# Nanobody edits against ribosomal protein bS6

A glutamate on a β-strand, flanked by hydrophobic side chains, marks this site on small ribosomal subunit protein bS6 from an unclassified Candidatus Omnitrophota bacterium. The binder is a nanobody. All structures and binding effects here are computed rather than measured, so they may be mistaken.

Target: MKKYEGLFIFPPEITGESHKDPAAEIVKWIEKFQGKVIQKTDLGKKKLGHMIRKYKDGRTFVFEFEMDPSRAQDFRKELELQENLLRYMVSIPAKKPALPPLPVTPSVTSKA

Starting nanobody: DVQLVESGGGLVNPGGSLRLSCAASGRTSSIKITGWFRQAPGKEREFVVAINPDGDTRDAVSLEGRFTISRDNAKNTVYLQINSLRPEDTAVYYCASIRHNFRLVWEHEEIYDYWGQGTLVTVSS

Backbone model:
Amino acid sequence: MKKYEGLFIFPPEITGESHKDPAAEIVKWIEKFQGKVIQKTDLGKKKLGHMIRKYKDGRTFVFEFEMDPSRAQDFRKELELQENLLRYMVSIPAKKPALPPLPVTPSVTSKA
Amino acid sequence: DVQLVESGGGLVNPGGSLRLSCAASGRTSSIKITGWFRQAPGKEREFVVAINPDGDTRDAVSLEGRFTISRDNAKNTVYLQINSLRPEDTAVYYCASIRHNFRLVWEHEEIYDYWGQGTLVTVSS
Repeated sequence: MKKYEGLFIFPPEITGESHKDPAAEIVKWIEKFQGKVIQKTDLGKKKLGHMIRKYKDGRTFVFEFEMDPSRAQDFRKELELQENLLRYMVSIPAKKPALPPLPVTPSVTSKA
Repeated sequence: DVQLVESGGGLVNPGGSLRLSCAASGRTSSIKITGWFRQAPGKEREFVVAINPDGDTRDAVSLEGRFTISRDNAKNTVYLQINSLRPEDTAVYYCASIRHNFRLVWEHEEIYDYWGQGTLVTVSS
């Protein structure tokens, strides 16, 4: 399980009333791939830097979640199929070397 | 309400250096991430660099470390140091900030809550 941060942009509910809950959809997608939502942030309607599918604004969410890296690839593929999703970006955590916590022994890692 | 004002733009020679300032006023305690974007003539606005409350920074890889962000909390001011200026660095530079302490998505302009009006940097030949 690794931590991810995802940006998700949905249509701004053009003029009409919509009862669709984008945040619930994002949770459902994350859980479909055995992920766990840690935090969700609804940023509301935000101006897009450029128009996407005739929309000038988008309902914008940032989620922090955990997911197995092997499932994250399939998750991204599933997101590409979602017609209601204007844009998404899923950030992969940087790899960290797992060093021993010994303050006086710098002798371990010659990298290869 | 937060207001951001950029300053320090101008005409500079290639190879020179320039420091831009972003002064914040209003409810500055609500600011978590501050970043710089730029827009060259005829191009889309692009991410340059950002800084979080812990002093961690993230920059666009294509800029090869020529752009450094720093912060003076006492003055509520964030700086952009631009070194080894090139003609392709000519752009309007924008300061922007986020009210949320996101960790990884800083390059996406859609998440920024407040924007300055920009300051023009022109690199002559």

Numbering runs sequentially along each chain and follows no antibody scheme. Edits are always to the binder and lie in its CDR3 loop unless otherwise noted. Initially, binder residues 103–105 form backbone hydrogen bonds with target Glu5, and their neighbours rest on the surrounding strands and loops. Each variant is made from, and compared with, the running best.

## Variant 1

What does V105K do?

Prediction: The modelled interface deteriorates. Val105 packs against target Glu5 and shares a backbone hydrogen bond with it, whereas the lysine variant has no reliable pose. Despite the nearby negative charge, a compact side chain may suit this spot better.

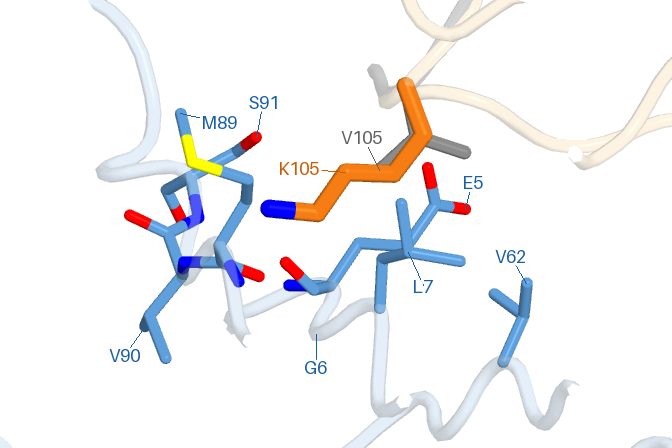
V105K is overlaid on the earlier pose near Glu5, Leu7 and Val62, with the old side chain gray, the new one orange and target residues blue. Dashes in these pictures mark polar contacts in a single prediction; a bond that most other predictions lack is treated as absent in the text.

## Variant 2

How does F102L fare?

Prediction: It is expected to reduce affinity. Phe102 spans target Thr41, Leu43 and Val62, and with leucine the binder cannot be placed confidently. Hydrophobicity alone seems insufficient without the broad ring.

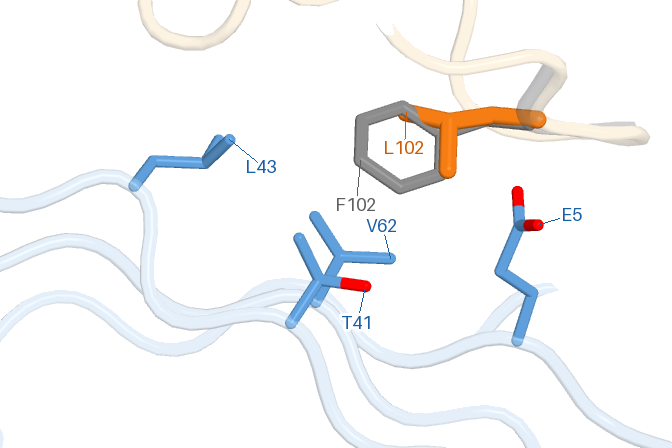
F102L is overlaid on the earlier pose beside target Thr41, Leu43 and Val62.

## Variant 3

What follows from F102L/L104Y/Y112R?

Prediction: The modelled interface worsens. The edits replace Phe102, Leu104 (against target Glu5 and Ser91) and Tyr112 (grazing target Lys46), and no dependable pose emerges. F102L does this by itself, so little is learned about the other two.

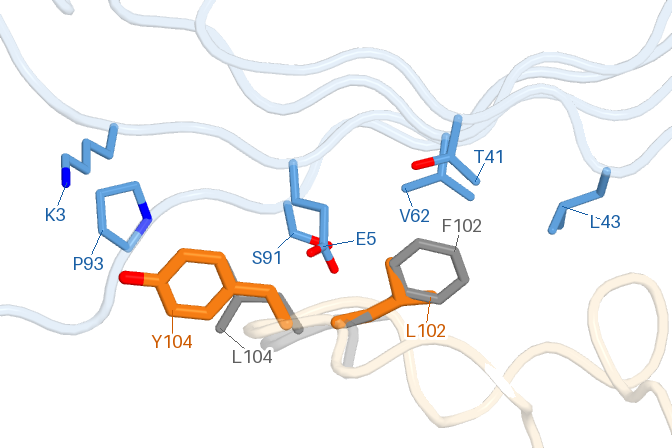
L104Y and F102L are overlaid on the earlier pose near target Glu5, Leu43 and Ser91.

## Variant 4

What is the effect of R103Y/V105R/H108L?

Prediction: Affinity is expected to fall. Arg103's salt bridge to target Glu64 is given up, His108 on target Leu7 and Met89 is replaced, and the pose becomes uncertain. A long cation at 105 is again a suspect, though not isolated here.

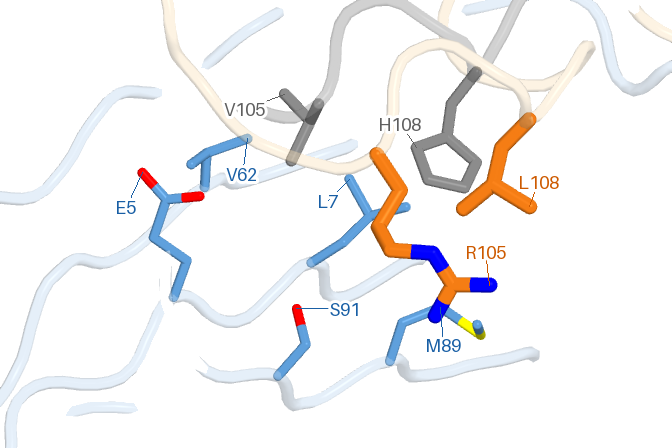
V105R and H108L appear with target Glu5, Leu7 and Met89.

## Variant 5

How does the design respond to L104K/Y112R/D113E?

Prediction: The modelled interface deteriorates. Charge replaces Leu104's hydrophobic packing, and Asp113, salt-bridged to target Lys46, is lengthened. Without a trustworthy pose, the cause stays open and the starting design remains the running best.

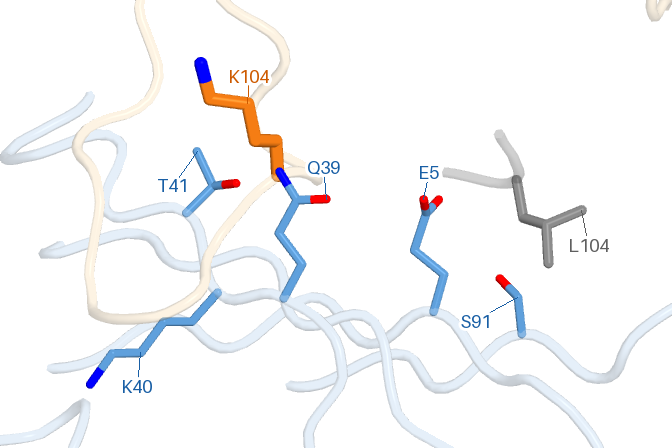
L104K is overlaid on the earlier pose near target Glu5 and Ser91.

## Variant 6

What does I111V do?

Prediction: The modelled interface improves greatly, making this the running best. Valine packs on target Leu43 just as isoleucine does, while binder Glu109 loses its hydrogen bond to the backbone of target Gly49. These contacts do not explain the gain, though the smaller side chain may fit more easily.

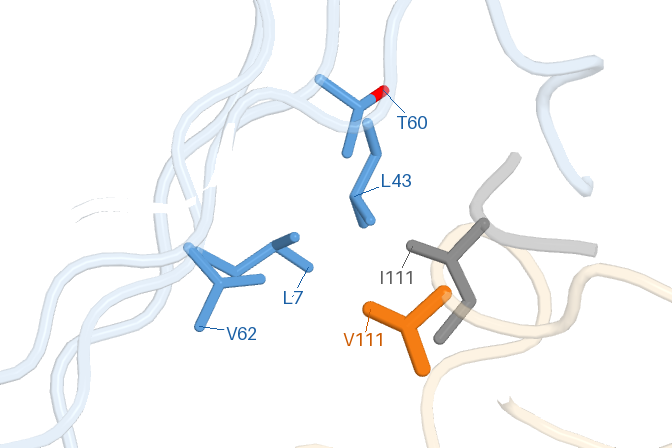
I111V is shown among target Leu7, Leu43, Thr60 and Val62.

## Variant 7

How does H100Y/R103K/L104W fare?

Prediction: It is expected to enhance affinity, and all three edits carry forward. Tyr100 adds target Leu43 to histidine's contact with Thr41. Lys103 keeps the backbone bond to target Glu5 but loses the Glu64 salt bridge. Trp104 holds target Glu5 and Ser91, trading Ile92 and Pro93 for Ala94. The pose shifts, and Val105 leaves target Val62. Broader aromatic coverage may outweigh these losses.

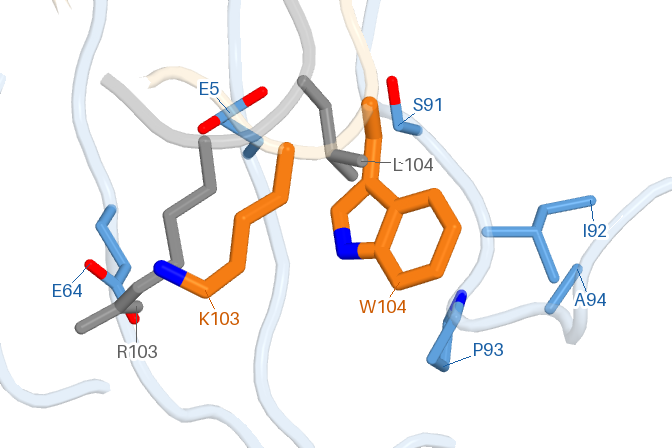
L104W and R103K appear with target Glu5, Glu64, Ser91 and Ala94.

## Variant 8

What follows from P53I/D59G/E109D/D113A, with the first two in CDR2?

Prediction: The modelled interface worsens. Neither CDR2 position has a steady contact beforehand, and Gly59 merely brushes target Pro101. In a shifted pose, Asp109 only grazes target Gly49, where glutamate packs, and Ala113 cannot form the salt bridge to target Lys46. Either loss could contribute.

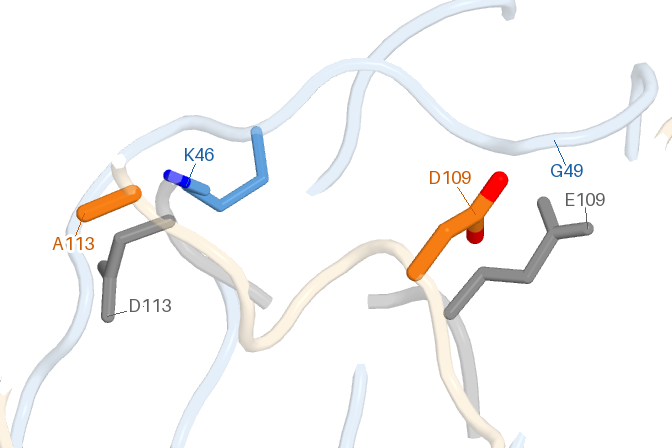
D113A and E109D are drawn beside target Lys46 and Gly49.

## Variant 9

What is the effect of Y100E/W104L/E109R/D113L?

Prediction: A large drop in affinity is expected. As the pose shifts, Glu100 retains target Thr41 but loses Leu43, and Leu104 returns to target Ile92 and Pro93. Arg109 still packs on target Gly49, but Leu113 forfeits the Lys46 salt bridge. Removing two aromatic rings and an ion pair plausibly adds up.

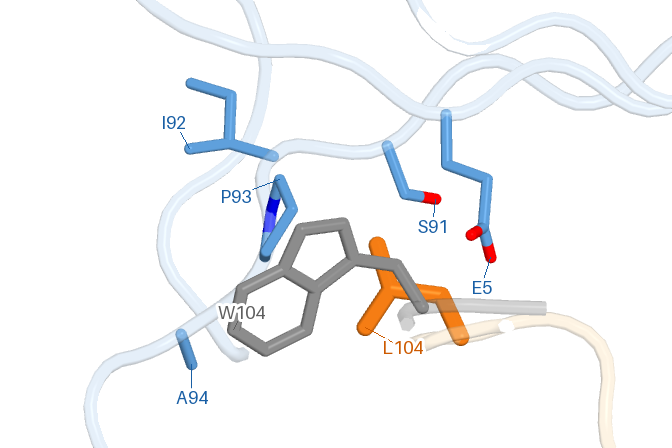
W104L is shown near target Glu5, Ser91, Pro93 and Ala94.

## Variant 10

How does the design respond to D56N/W106F/E107R/E110V, with the first in CDR2?

Prediction: The modelled interface improves, giving a new running best. Asn56 drops the salt bridge to target Lys96, while positions 106 and 107 have no steady contact before or after. Glu110 touches target Ile9, Leu48, Gly49 and Arg87, but Val110 instead packs on Leu7, Lys46 and Thr60.

In the shifted pose, Trp104 exchanges target Ala94 for Met89 and Val90, and Val105 regains target Val62. Hydrophobic packing on the strands seems to compensate for lost salt bridges, although no edit can be credited alone.

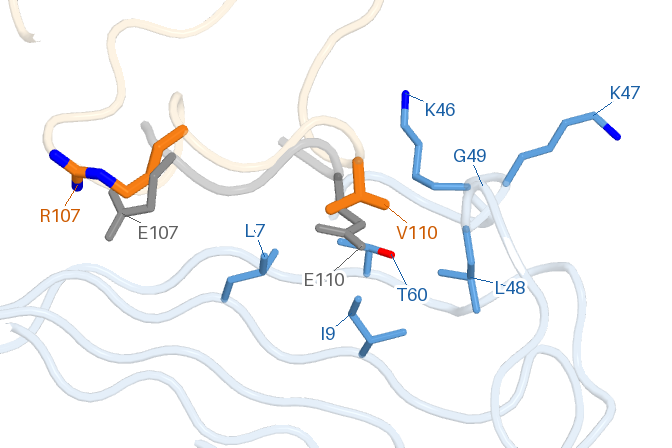
E110V and E107R appear with target Leu7, Lys46, Leu48 and Thr60.

## Variant 11

What does F102D/V105T/D113E do?

Prediction: The modelled interface deteriorates sharply. No reliable pose remains, probably because polar groups replace Phe102 on its largely hydrophobic patch and Val105 against target Leu7 and Val62. Asp113 by now only brushes target Lys46.

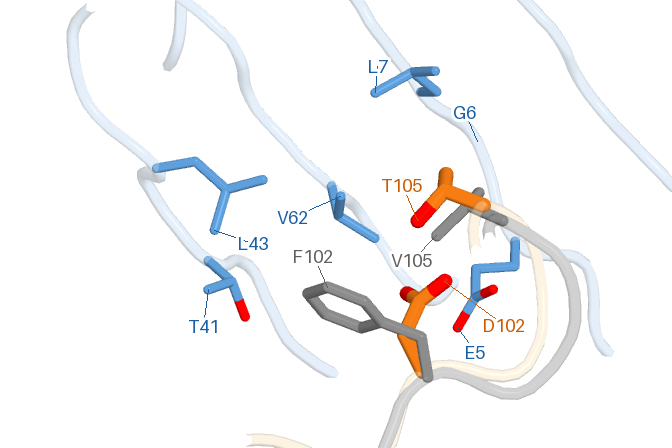
V105T and F102D are overlaid on the earlier pose near target Leu7, Leu43 and Val62.

## Variant 12

How does F102I fare?

Prediction: It is expected to reduce affinity greatly. Isoleucine keeps target Val62 but loses Thr41 and Leu43. The pose shifts, moving Trp104 from target Met89 and Val90 to Pro93, and a new salt bridge from Lys103 to target Glu64 does not compensate. The flat ring apparently covers ground that a branched chain cannot.

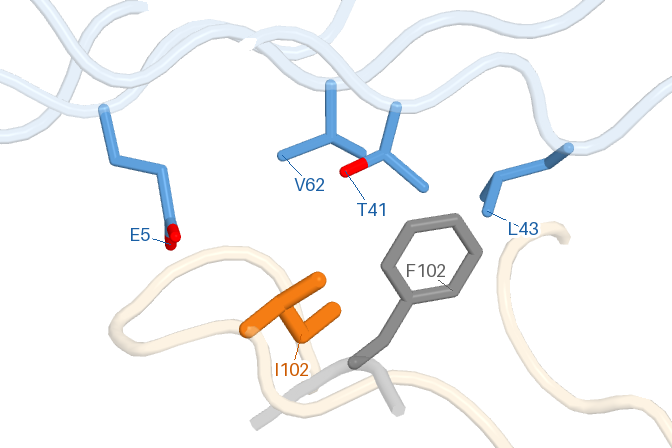
F102I is drawn with target Thr41, Leu43 and Val62.

## Variant 13

What follows from V110Y/Y112R/D113G?

Prediction: The modelled interface becomes much worse. The binder has no confident placement. Tyrosine may be too bulky for Val110's niche by target Leu7 and Thr60, and arginine brings positive charge where Tyr112 shares a backbone hydrogen bond with target Lys46. Gly113 may also loosen the loop.

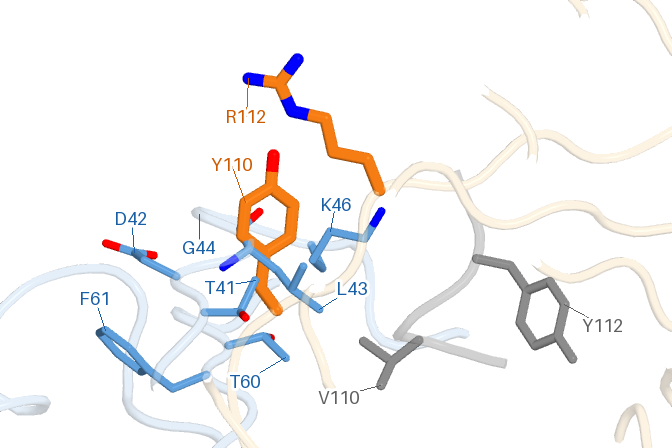
V110Y and Y112R are overlaid on the earlier pose near target Leu43, Lys46 and Thr60.

## Variant 14

What is the effect of T34S/H108F/E109A, with the first in CDR1?

Prediction: Affinity is expected to rise, and this becomes the running best. Phe108 keeps histidine's contacts with target Leu7 and Met89, and its nonpolar ring probably suits them better. Ala109 gives up faint contacts with target Leu48 and Gly49, while position 34 still has no steady partner. The edits' separate contributions are unknown.

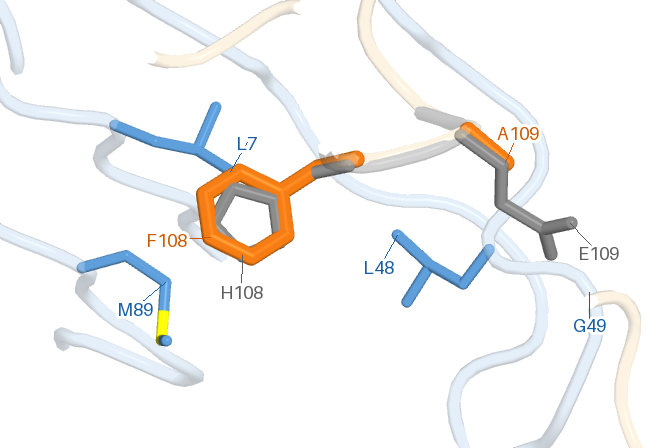
H108F and E109A appear with target Leu7, Leu48, Gly49 and Met89.

## Variant 15

How does the design respond to F102Y/K103R/V111L/D113I?

Prediction: The modelled interface deteriorates markedly. The binder adopts a different pose. Tyr102 keeps phenylalanine's contacts and adds a hydrogen bond to target Thr41, and Ile113 packs on target Lys47. However, Arg103 lacks the backbone bond to target Glu5, and Leu111 leaves target Leu43. Arginine makes that bond in the starting design, so the rearrangement may matter more than this side chain.

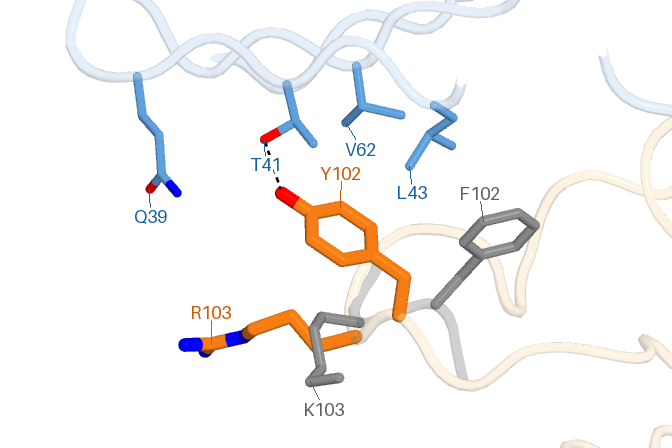
F102Y and K103R are shown near target Thr41, Leu43 and Val62, with the old binder overlaid on the new pose.

## Variant 16

What does W104L do?

Prediction: It is expected to reduce affinity. In a shifted pose, leucine keeps the backbone bond to target Glu5 and touches Ser91 and Pro93, but loses tryptophan's packing on Glu5, Met89 and Val90. This isolated edit suggests that the large ring itself contributes.

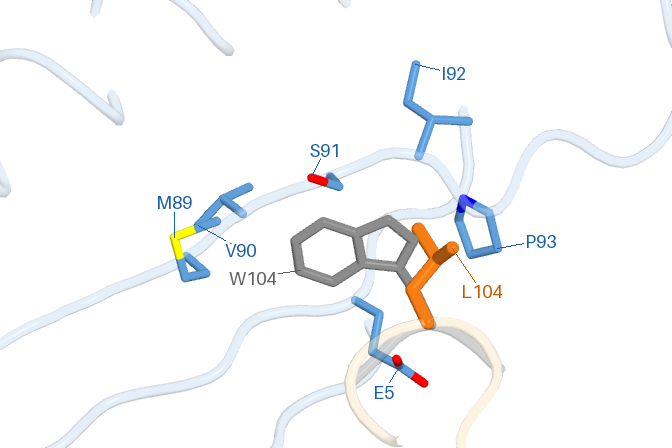
W104L is drawn among target Glu5, Met89, Val90 and Ser91.

## What the target wants

Variant 14 is the best overall, with a confidently modelled interface and predicted binding far better than the start.

Final nanobody: DVQLVESGGGLVNPGGSLRLSCAASGRTSSIKISGWFRQAPGKEREFVVAINPDGNTRDAVSLEGRFTISRDNAKNTVYLQINSLRPEDTAVYYCASIRYNFKWVFRFAVVYDYWGQGTLVTVSS

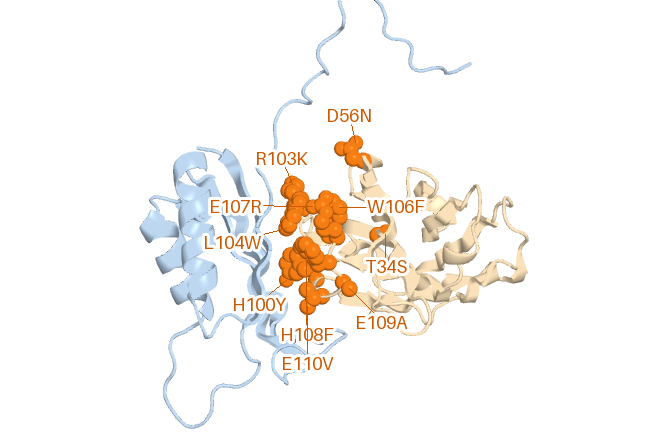
The final complex shows the target in pale blue and the binder in pale orange, with side chains that differ from the start as orange spheres.

The predictions favor a CDR3 whose residues 103–105 form backbone hydrogen bonds with target Glu5, surrounded by well-fitted hydrophobic side chains. They favor aromatic rings at four binder positions: Phe102 across target Thr41, Leu43 and Val62, Trp104 over Met89 to Ser91, Tyr100 on Thr41 and Leu43, and Phe108 on Leu7 and Met89. Compact valines suit 105, 110 and 111. Binder Tyr112 adds a backbone hydrogen bond with target Lys46, and framework Glu44 rests on target His50.

Single edits support Phe102, Trp104, Val105 and Val111, while the other preferences rest on combined edits. The predictions discourage aliphatic replacements at 102, leucine at 104, long cations at 105 and, less certainly, extra bulk at 110 or 111 and arginine at 112. They also argue against sacrificing packing on the strands for a salt bridge.